The binder covered a surface of a bacterial PqqD family protein that ran from a small β-sheet, along an exposed strand edge, to a hydrophobic patch among helices bordered by acidic residues. All structures and outcomes here were predicted by computer, and none was measured.

Target sequence: MLMLSSTVSIKHEEENYMLFDNSNGNIYKINEVSHKILSLCDGENSNENIILSLTNEFDVAKADVKKDFNDLIKILLNKQYIYDNDN

Starting binder: MSRRRRRYRGEQFENSLIPAEKLKLSPEILEKIRKLVEEVKSLDEEDLPPSERIKILKVKDEDGEEWLIFVQKINGKIKVLGMEPAQ

Structure prediction before any mutation:
């Protein structure tokens, strides 16, 4: 199951959502969807559970959410901002 | 029922910050930023996580565009960056 790396933090202020890379000071602009995904990367949610949570909160087809989710986690895994603790 | 649909624009993950010195900021805003820089300089890096050493200020540039200004200390250096807020 996916885990947020200890080197990054997520934060929001009003409608602004951000990811902080605490190792180098980089700041990334993210949106509510990405912030929700990252908030559920706690080692206790399966990918399917995260996708279902998104379909409950947003008026969107499951197939579209699944694609967007997979695209995002690919980027985050490559940057090592998340990792899979099932390995 | 609701006139506003819950917005789903897919995931977003962008590194689009620019140095605050490239923004056209009034002298009043620059003084506010200077005061924040002094506050951040006084922070004890050893006792706080990097994400807690960041101060955020919402400002308008001389063209009326809104910005989030981030003042942070990383590796002993002060970084002052701007990011456009979500609409």
């Amino acid at each position: 199951m996916l885990m947020l790396s200890s080197t990054v933090s997520i934060k929001h202020e009003e409608e602004n959502y951000m990811l902080f890379d605490n190792s180098n000071g980089n700041i990334y602009k993210i949106n509510e969807v990405s912030h929700k995904i990252l908030s559920l990367c706690d080692g206790e949610n399966s990918n399917e559970n995260i996708i279902l949570s998104l379909t409950n909160e947003f008026d969107v087809a499951k197939a579209d959410v699944k694609k967007d989710f997979n695209d995002l986690i690919k980027i985050l895994l490559n940057k090592q901002y998340i990792y899979d603790n099932d390995n | 029922m609701s006139r506003r649909r819950r917005r789903y624009r897919g995931e977003q993950f962008e590194n689009s910050l620019i140095p605050a010195e490239k923004l056209k900021l009034s002298p009043e805003i620059l003084e506010k930023i200077r005061k924040l820089v002094e506050e951040v300089k006084s922070l004890d890096e050893e006792d706080l996580p990097p994400s807690e050493r960041i101060k955020i200020l919402k400002v308008k540039d001389e063209d009326g565009e809104e910005w989030l200004i981030f003042v942070q200390k990383i590796n002993g250096k002060i970084k002052v960056l701007g990011m456009e807020p979500a609409q």

Each variant carried edits to the binder and was compared with the parent, the best design up to that point.

## Position 6

If R6L had to be summed up briefly, the prediction was "far worse." The binder's loop residue Arg6 had formed a salt bridge with the target's Glu32 and rested against its Glu57 and Phe58. The variant could not be placed reliably, probably because leucine offered this acidic corner no positive charge.

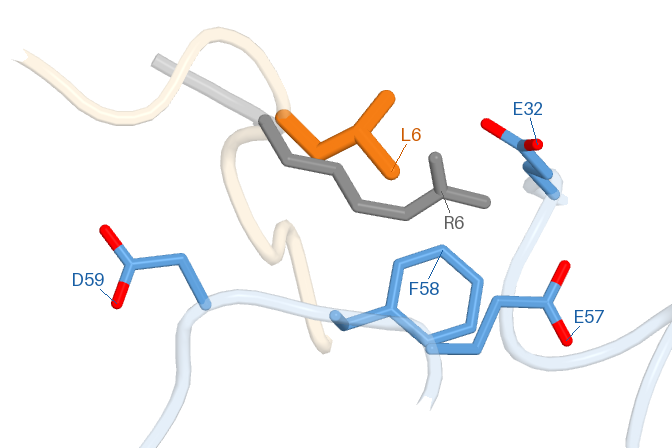
R6L near the target's Glu32, Glu57 and Phe58, with the old side chain gray, the new one orange and target residues blue. Here and below, any dashes link polar atoms that lie close in one sampled model; the discussion ignores those that don't recur across predictions.

## Positions 5, 12 and 50

After R5K/Q12E/P50E, predicted affinity was about the same, so the parent stayed. The binder's Lys5 traded a salt bridge with the target's Asp59 for a hydrogen bond to its Thr55 backbone. The new Glu12 kept backbone bonds to the target's Asn31 and Ser34 but lost touch with its Ile30, while Glu50 added a hydrogen bond to its Asn22. Gains and losses may have cancelled.

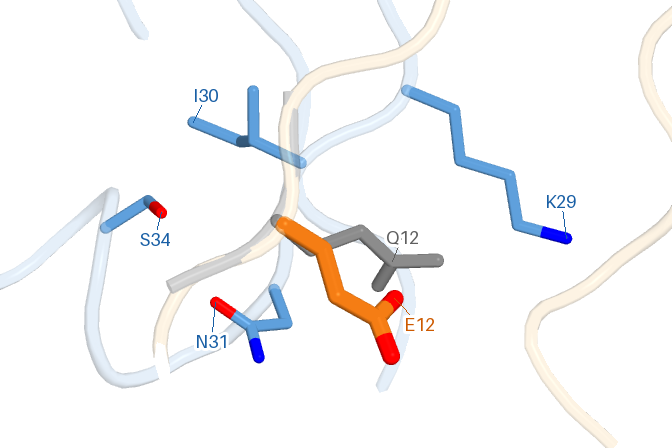
Q12E beside the target's Ile30, Asn31 and Ser34.

## Positions 13, 14 and 54

Honestly, the F13W/E14M/I54M variant looked like a step backward in the predictions. On the binder's first strand, Phe13 had nestled among the target's Leu19, Tyr28, Leu72, Ile75 and Tyr81, and Glu14 had paired with the backbone of its Lys29. The binder's Ile54 had touched the target's Phe20. No dependable pose emerged. Tryptophan may have been too large, but the edits could not be judged separately.

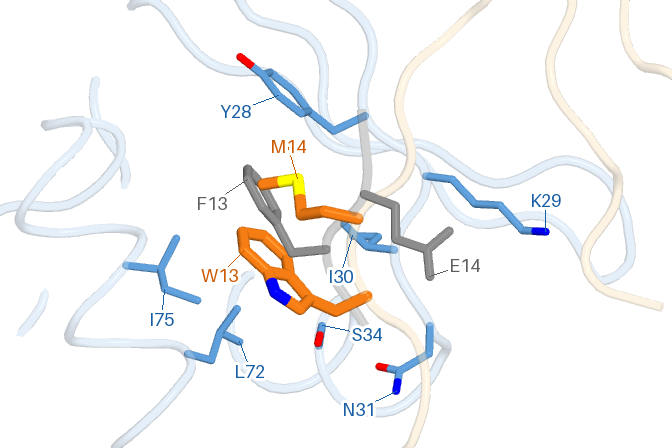
F13W and E14M near the target's Tyr28, Lys29, Leu72 and Ile75.

## Position 10

The short version of the prediction for G10I was "much worse." The binder's loop residue Gly10 had hydrogen-bonded through its backbone to the target's Asn31, and with isoleucine the binding mode became uncertain. Glycine allows close approaches and unusual backbone angles, which a branched side chain probably prevented.

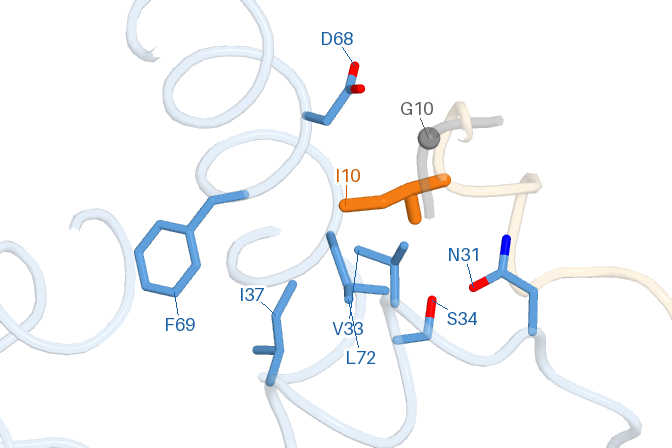
G10I near the target's Asn31, Val33 and Ser34.

## Position 50

After P50T, predicted affinity was far lower. The binder's Pro50 had only leaned on the target's Asn22, yet the variant had no reliable pose. That contact hardly explained the loss, especially as glutamate had been tolerated here alongside other edits.

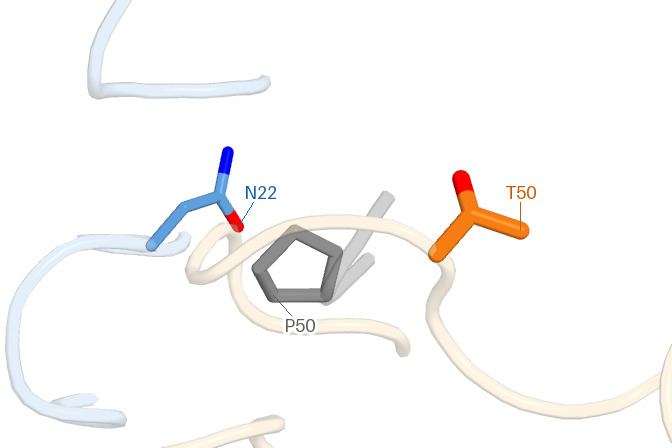
P50T near the target's Asn22, with the variant laid onto the parent's pose.

## Position 11

Frankly, E11Q looked like an improvement in the model, and it became the parent. The binder's loop residue Glu11 had put a negative charge near the target's Asp68 and Asp71. Glutamine kept the packing against the target's Asp68 and Leu72, so relief of repulsion was the likely benefit. The binder's Ser51 also gained a hydrogen bond to the target's Ser9.

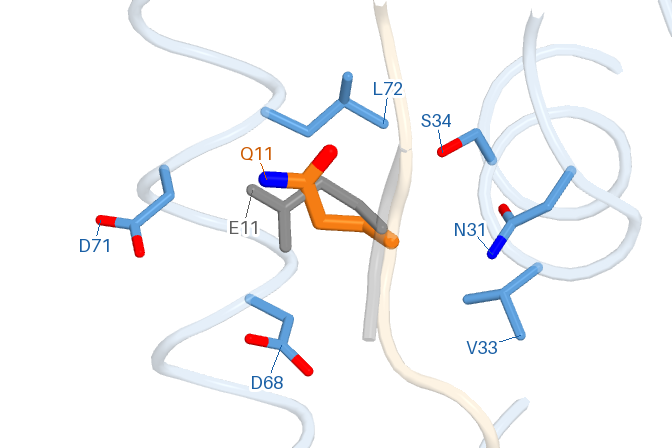
E11Q beside the target's Asp68, Asp71 and Leu72.

## Position 11 again

Put briefly, the prediction for Q11F was "far worse." The binder's Gln11 had fitted against the target's Asp68 and Leu72, whereas phenylalanine left the complex without a convincing arrangement. A large, rigid ring may have crowded the target's helices.

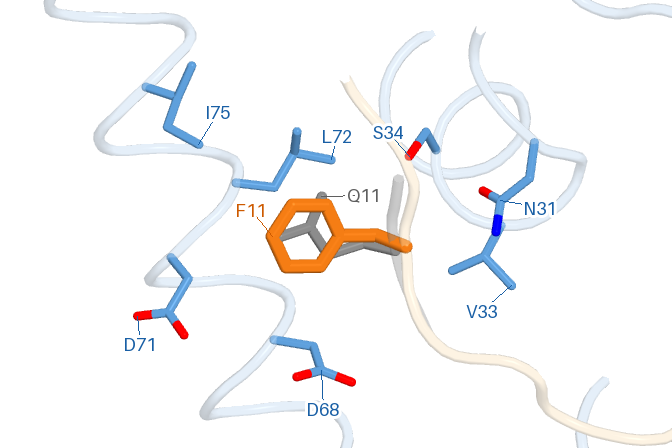
Q11F near the target's Asp68, Leu72 and Ile75.

## Position 13

After F13R, modelled affinity was lower. The binder's Arg13 kept none of phenylalanine's hydrophobic contacts and lay near the like charge of the target's Lys29. In the altered pose, the binder's Arg5 also lost its salt bridge to the target's Asp59. The greasy pocket apparently could not accommodate a charge.

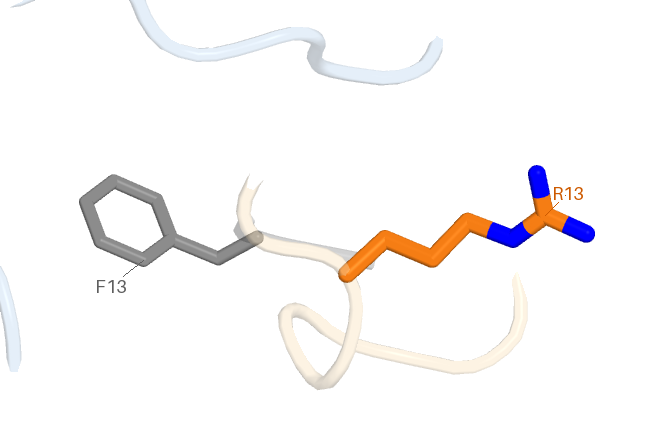
F13R with the parent laid onto the new pose, where no target residue was close enough to draw.

## Position 84

In truth, E84M looked like a large step backward computationally. The binder's loop residue Glu84 had made a backbone hydrogen bond to the target's Lys29, while methionine touched the target's Met18 instead. The binder's Pro50 and Ser51 lost their contacts too. Since methionine could make the same backbone bond, these losses suggested a shift in the whole pose.

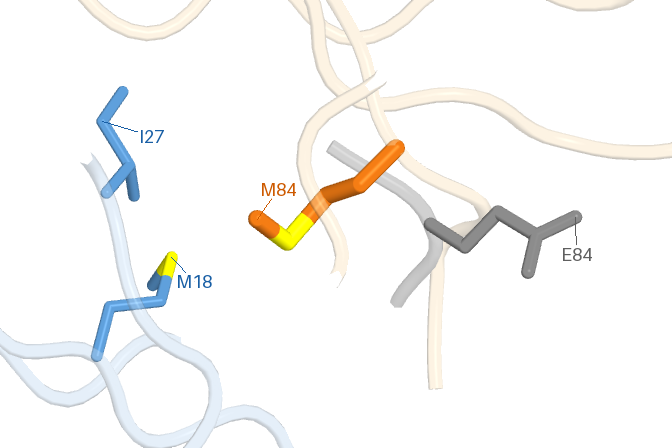
E84M near the target's Met18 and Ile27, with the parent laid onto the new pose.

## Positions 11, 12 and 70

Summed up, Q11P/Q12K/F70K was predicted to be much worse. The binder's Gln11 had touched the target's Leu72, its Gln12 had bonded to the target's Asn31 and Ser34, and its strand residue Phe70 had covered the target's Met18, Phe20 and Ile27. The variant found no trustworthy placement. Lysine on that hydrophobic sheet was a plausible cause, though not an isolated one.

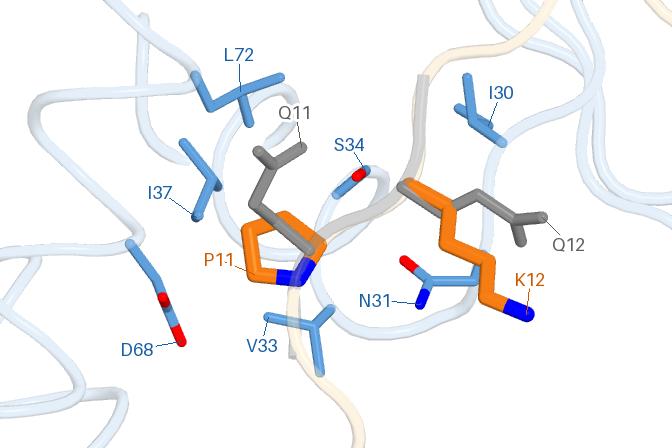
Q11P and Q12K near the target's Asn31, Ser34 and Leu72.

## Position 16

After S16V, predicted affinity was higher, and the edit was carried forward. The binder's loop residue Ser16 had made no lasting contact, but valine packed against the target's Lys29, plausibly using the nonpolar stem of that side chain. The binder's Gln12 also regained contact with the target's Ile30, although its Lys58 lost a salt bridge with the target's Glu14.

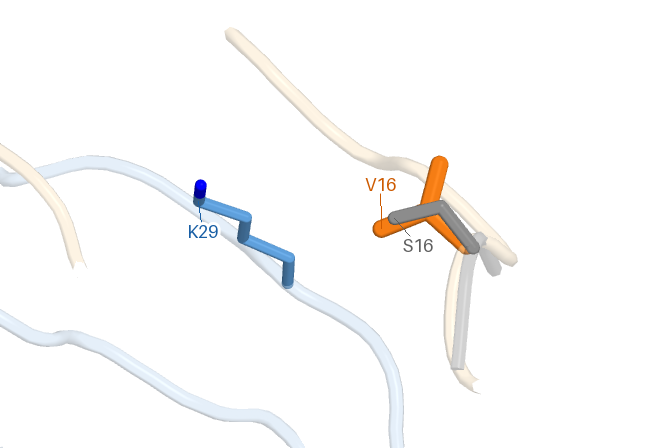
S16V beside the target's Lys29.

## Positions 11, 12 and 80

Honestly, Q11P/Q12E/V80I looked like a major setback in the predictions. The binder's Gln11 and Gln12 had lain against the target's helices and its Asn31, while its strand residue Val80 had no consistent partner. Without a reliable pose, the loss could not be traced to any one edit.

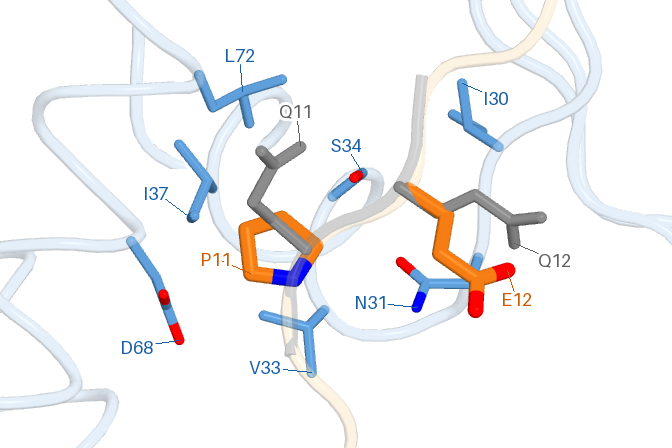
Q11P and Q12E near the target's Asn31, Ser34 and Asp68.

## Positions 11, 74 and 83

In short, the computed verdict on Q11H/I74F/M83L was "far worse." The binder's His11 added hydrogen bonds to the target's Asp68, and its Phe74 extended to the target's Ser23. However, its Leu83 no longer reached the target's Met18, and its Glu84 and Ala86 lost backbone bonds to the target's Lys29 and Asn16. Loosening of the binder's tail may have outweighed the new contacts.

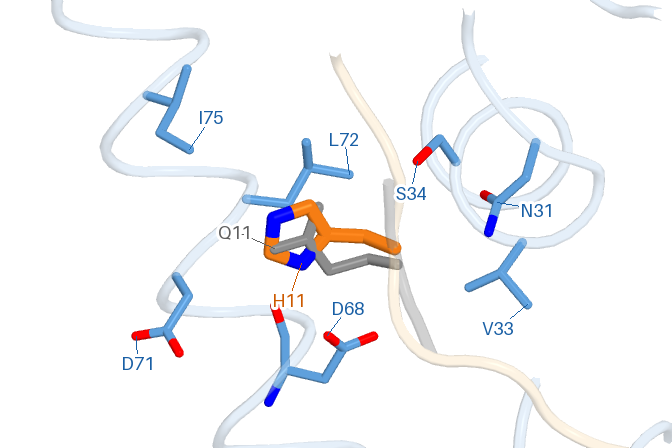
Q11H beside the target's Asp68, Asp71 and Leu72.

## Position 12

After Q12E, expected affinity was far lower. The binder's Gln12 had packed against the target's Ile30 and Asn31, with backbone bonds to its Asn31 and Ser34. Glutamate left the pose unresolved. Negative charge may have suited this acidic neighborhood poorly, but the same edit had been tolerated within R5K/Q12E/P50E, so any penalty depended on context.

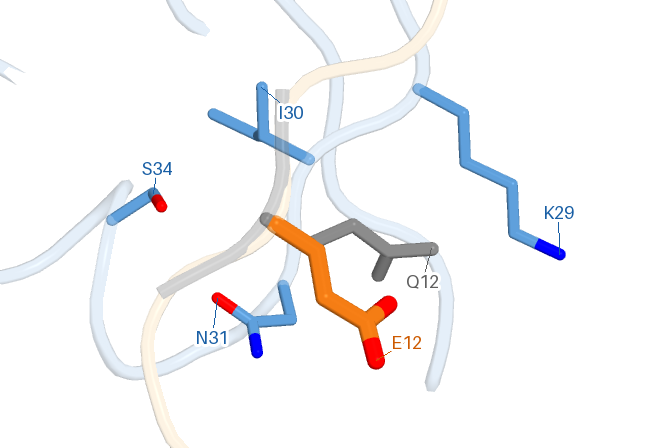
Q12E near the target's Ile30, Asn31 and Ser34.

## Positions 5, 11 and 81

Frankly, R5K/Q11P/L81N looked like a predicted improvement, and it became the parent. The binder's Lys5 kept arginine's contacts from the target's Thr55 through Asp59, and position 81, on a strand, stayed clear of the target. The binder's Pro11 still touched the target's Asp68 and Leu72 and added its Val33, Ser34 and Ile37. A compact nonpolar ring plausibly suited that space, but no variant isolated it, and the earlier proline variants had fared badly with other accompanying edits.

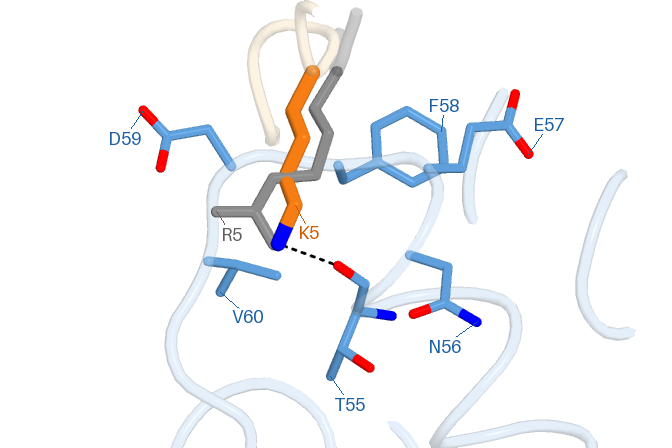
R5K beside the target's Thr55, Glu57, Phe58 and Asp59.

## Position 15

Put briefly, the prediction for N15K was "much worse." The binder's loop residue Asn15 had rested on the target's Tyr28. Lysine kept that contact and added a hydrogen bond to the target's Asn26, while the binder's Met83 lost touch with the target's Tyr28. These small changes did not explain so large a drop.

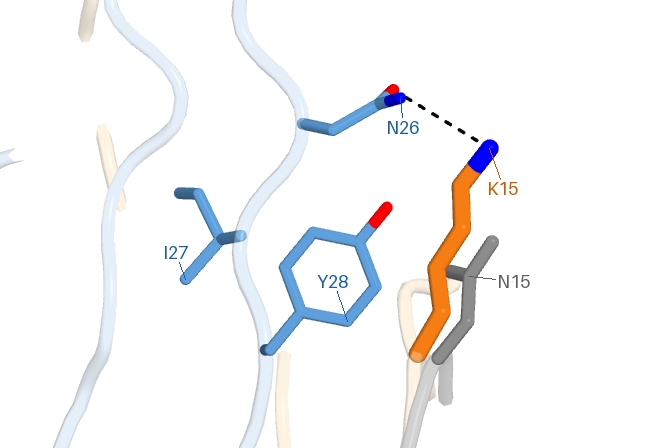
N15K beside the target's Asn26 and Tyr28.

## What the predictions favored

The best design carried R5K/E11P/S16V/L81N relative to the start. It was predicted to bind far better, with a confidently modelled interface.

Final binder: MSRRKRRYRGPQFENVLIPAEKLKLSPEILEKIRKLVEEVKSLDEEDLPPSERIKILKVKDEDGEEWLIFVQKINGKIKVNGMEPAQ

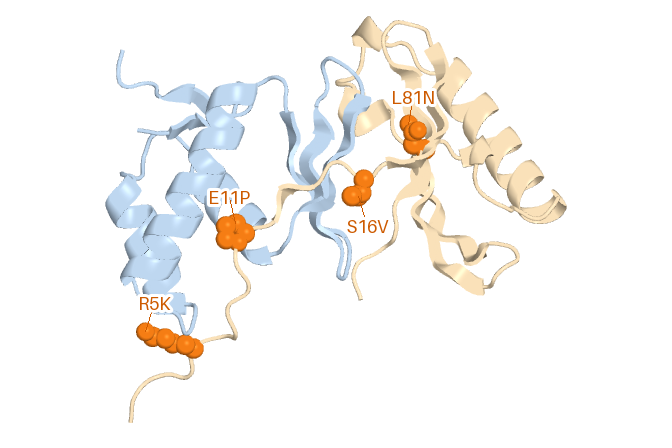
The final complex, with the target pale blue, the binder pale orange and side chains that differ from the start shown as orange spheres.

The predictions favored a binder with Phe13 in the target's hydrophobic pocket, Gly10 close to the target's Asn31, and positive charge at position 6 facing its Glu32 and Glu57. Binder position 11 did best uncharged, as glutamine or, in combination, proline. Position 12 was safest as glutamine, and a small hydrophobic residue at 16 suited the target's Lys29. The best design also kept Phe70 on the target's sheet and backbone bonds from binder residues 14 and 84 to the target's Lys29.

The models argued against bulk at binder positions 10 and 11, negative charge near the target's Asp68 and Asp71, and arginine in the pocket. They also disfavored Lys15, Thr50 and Met84 in the binder, so even lightly engaged loop positions were not free to vary.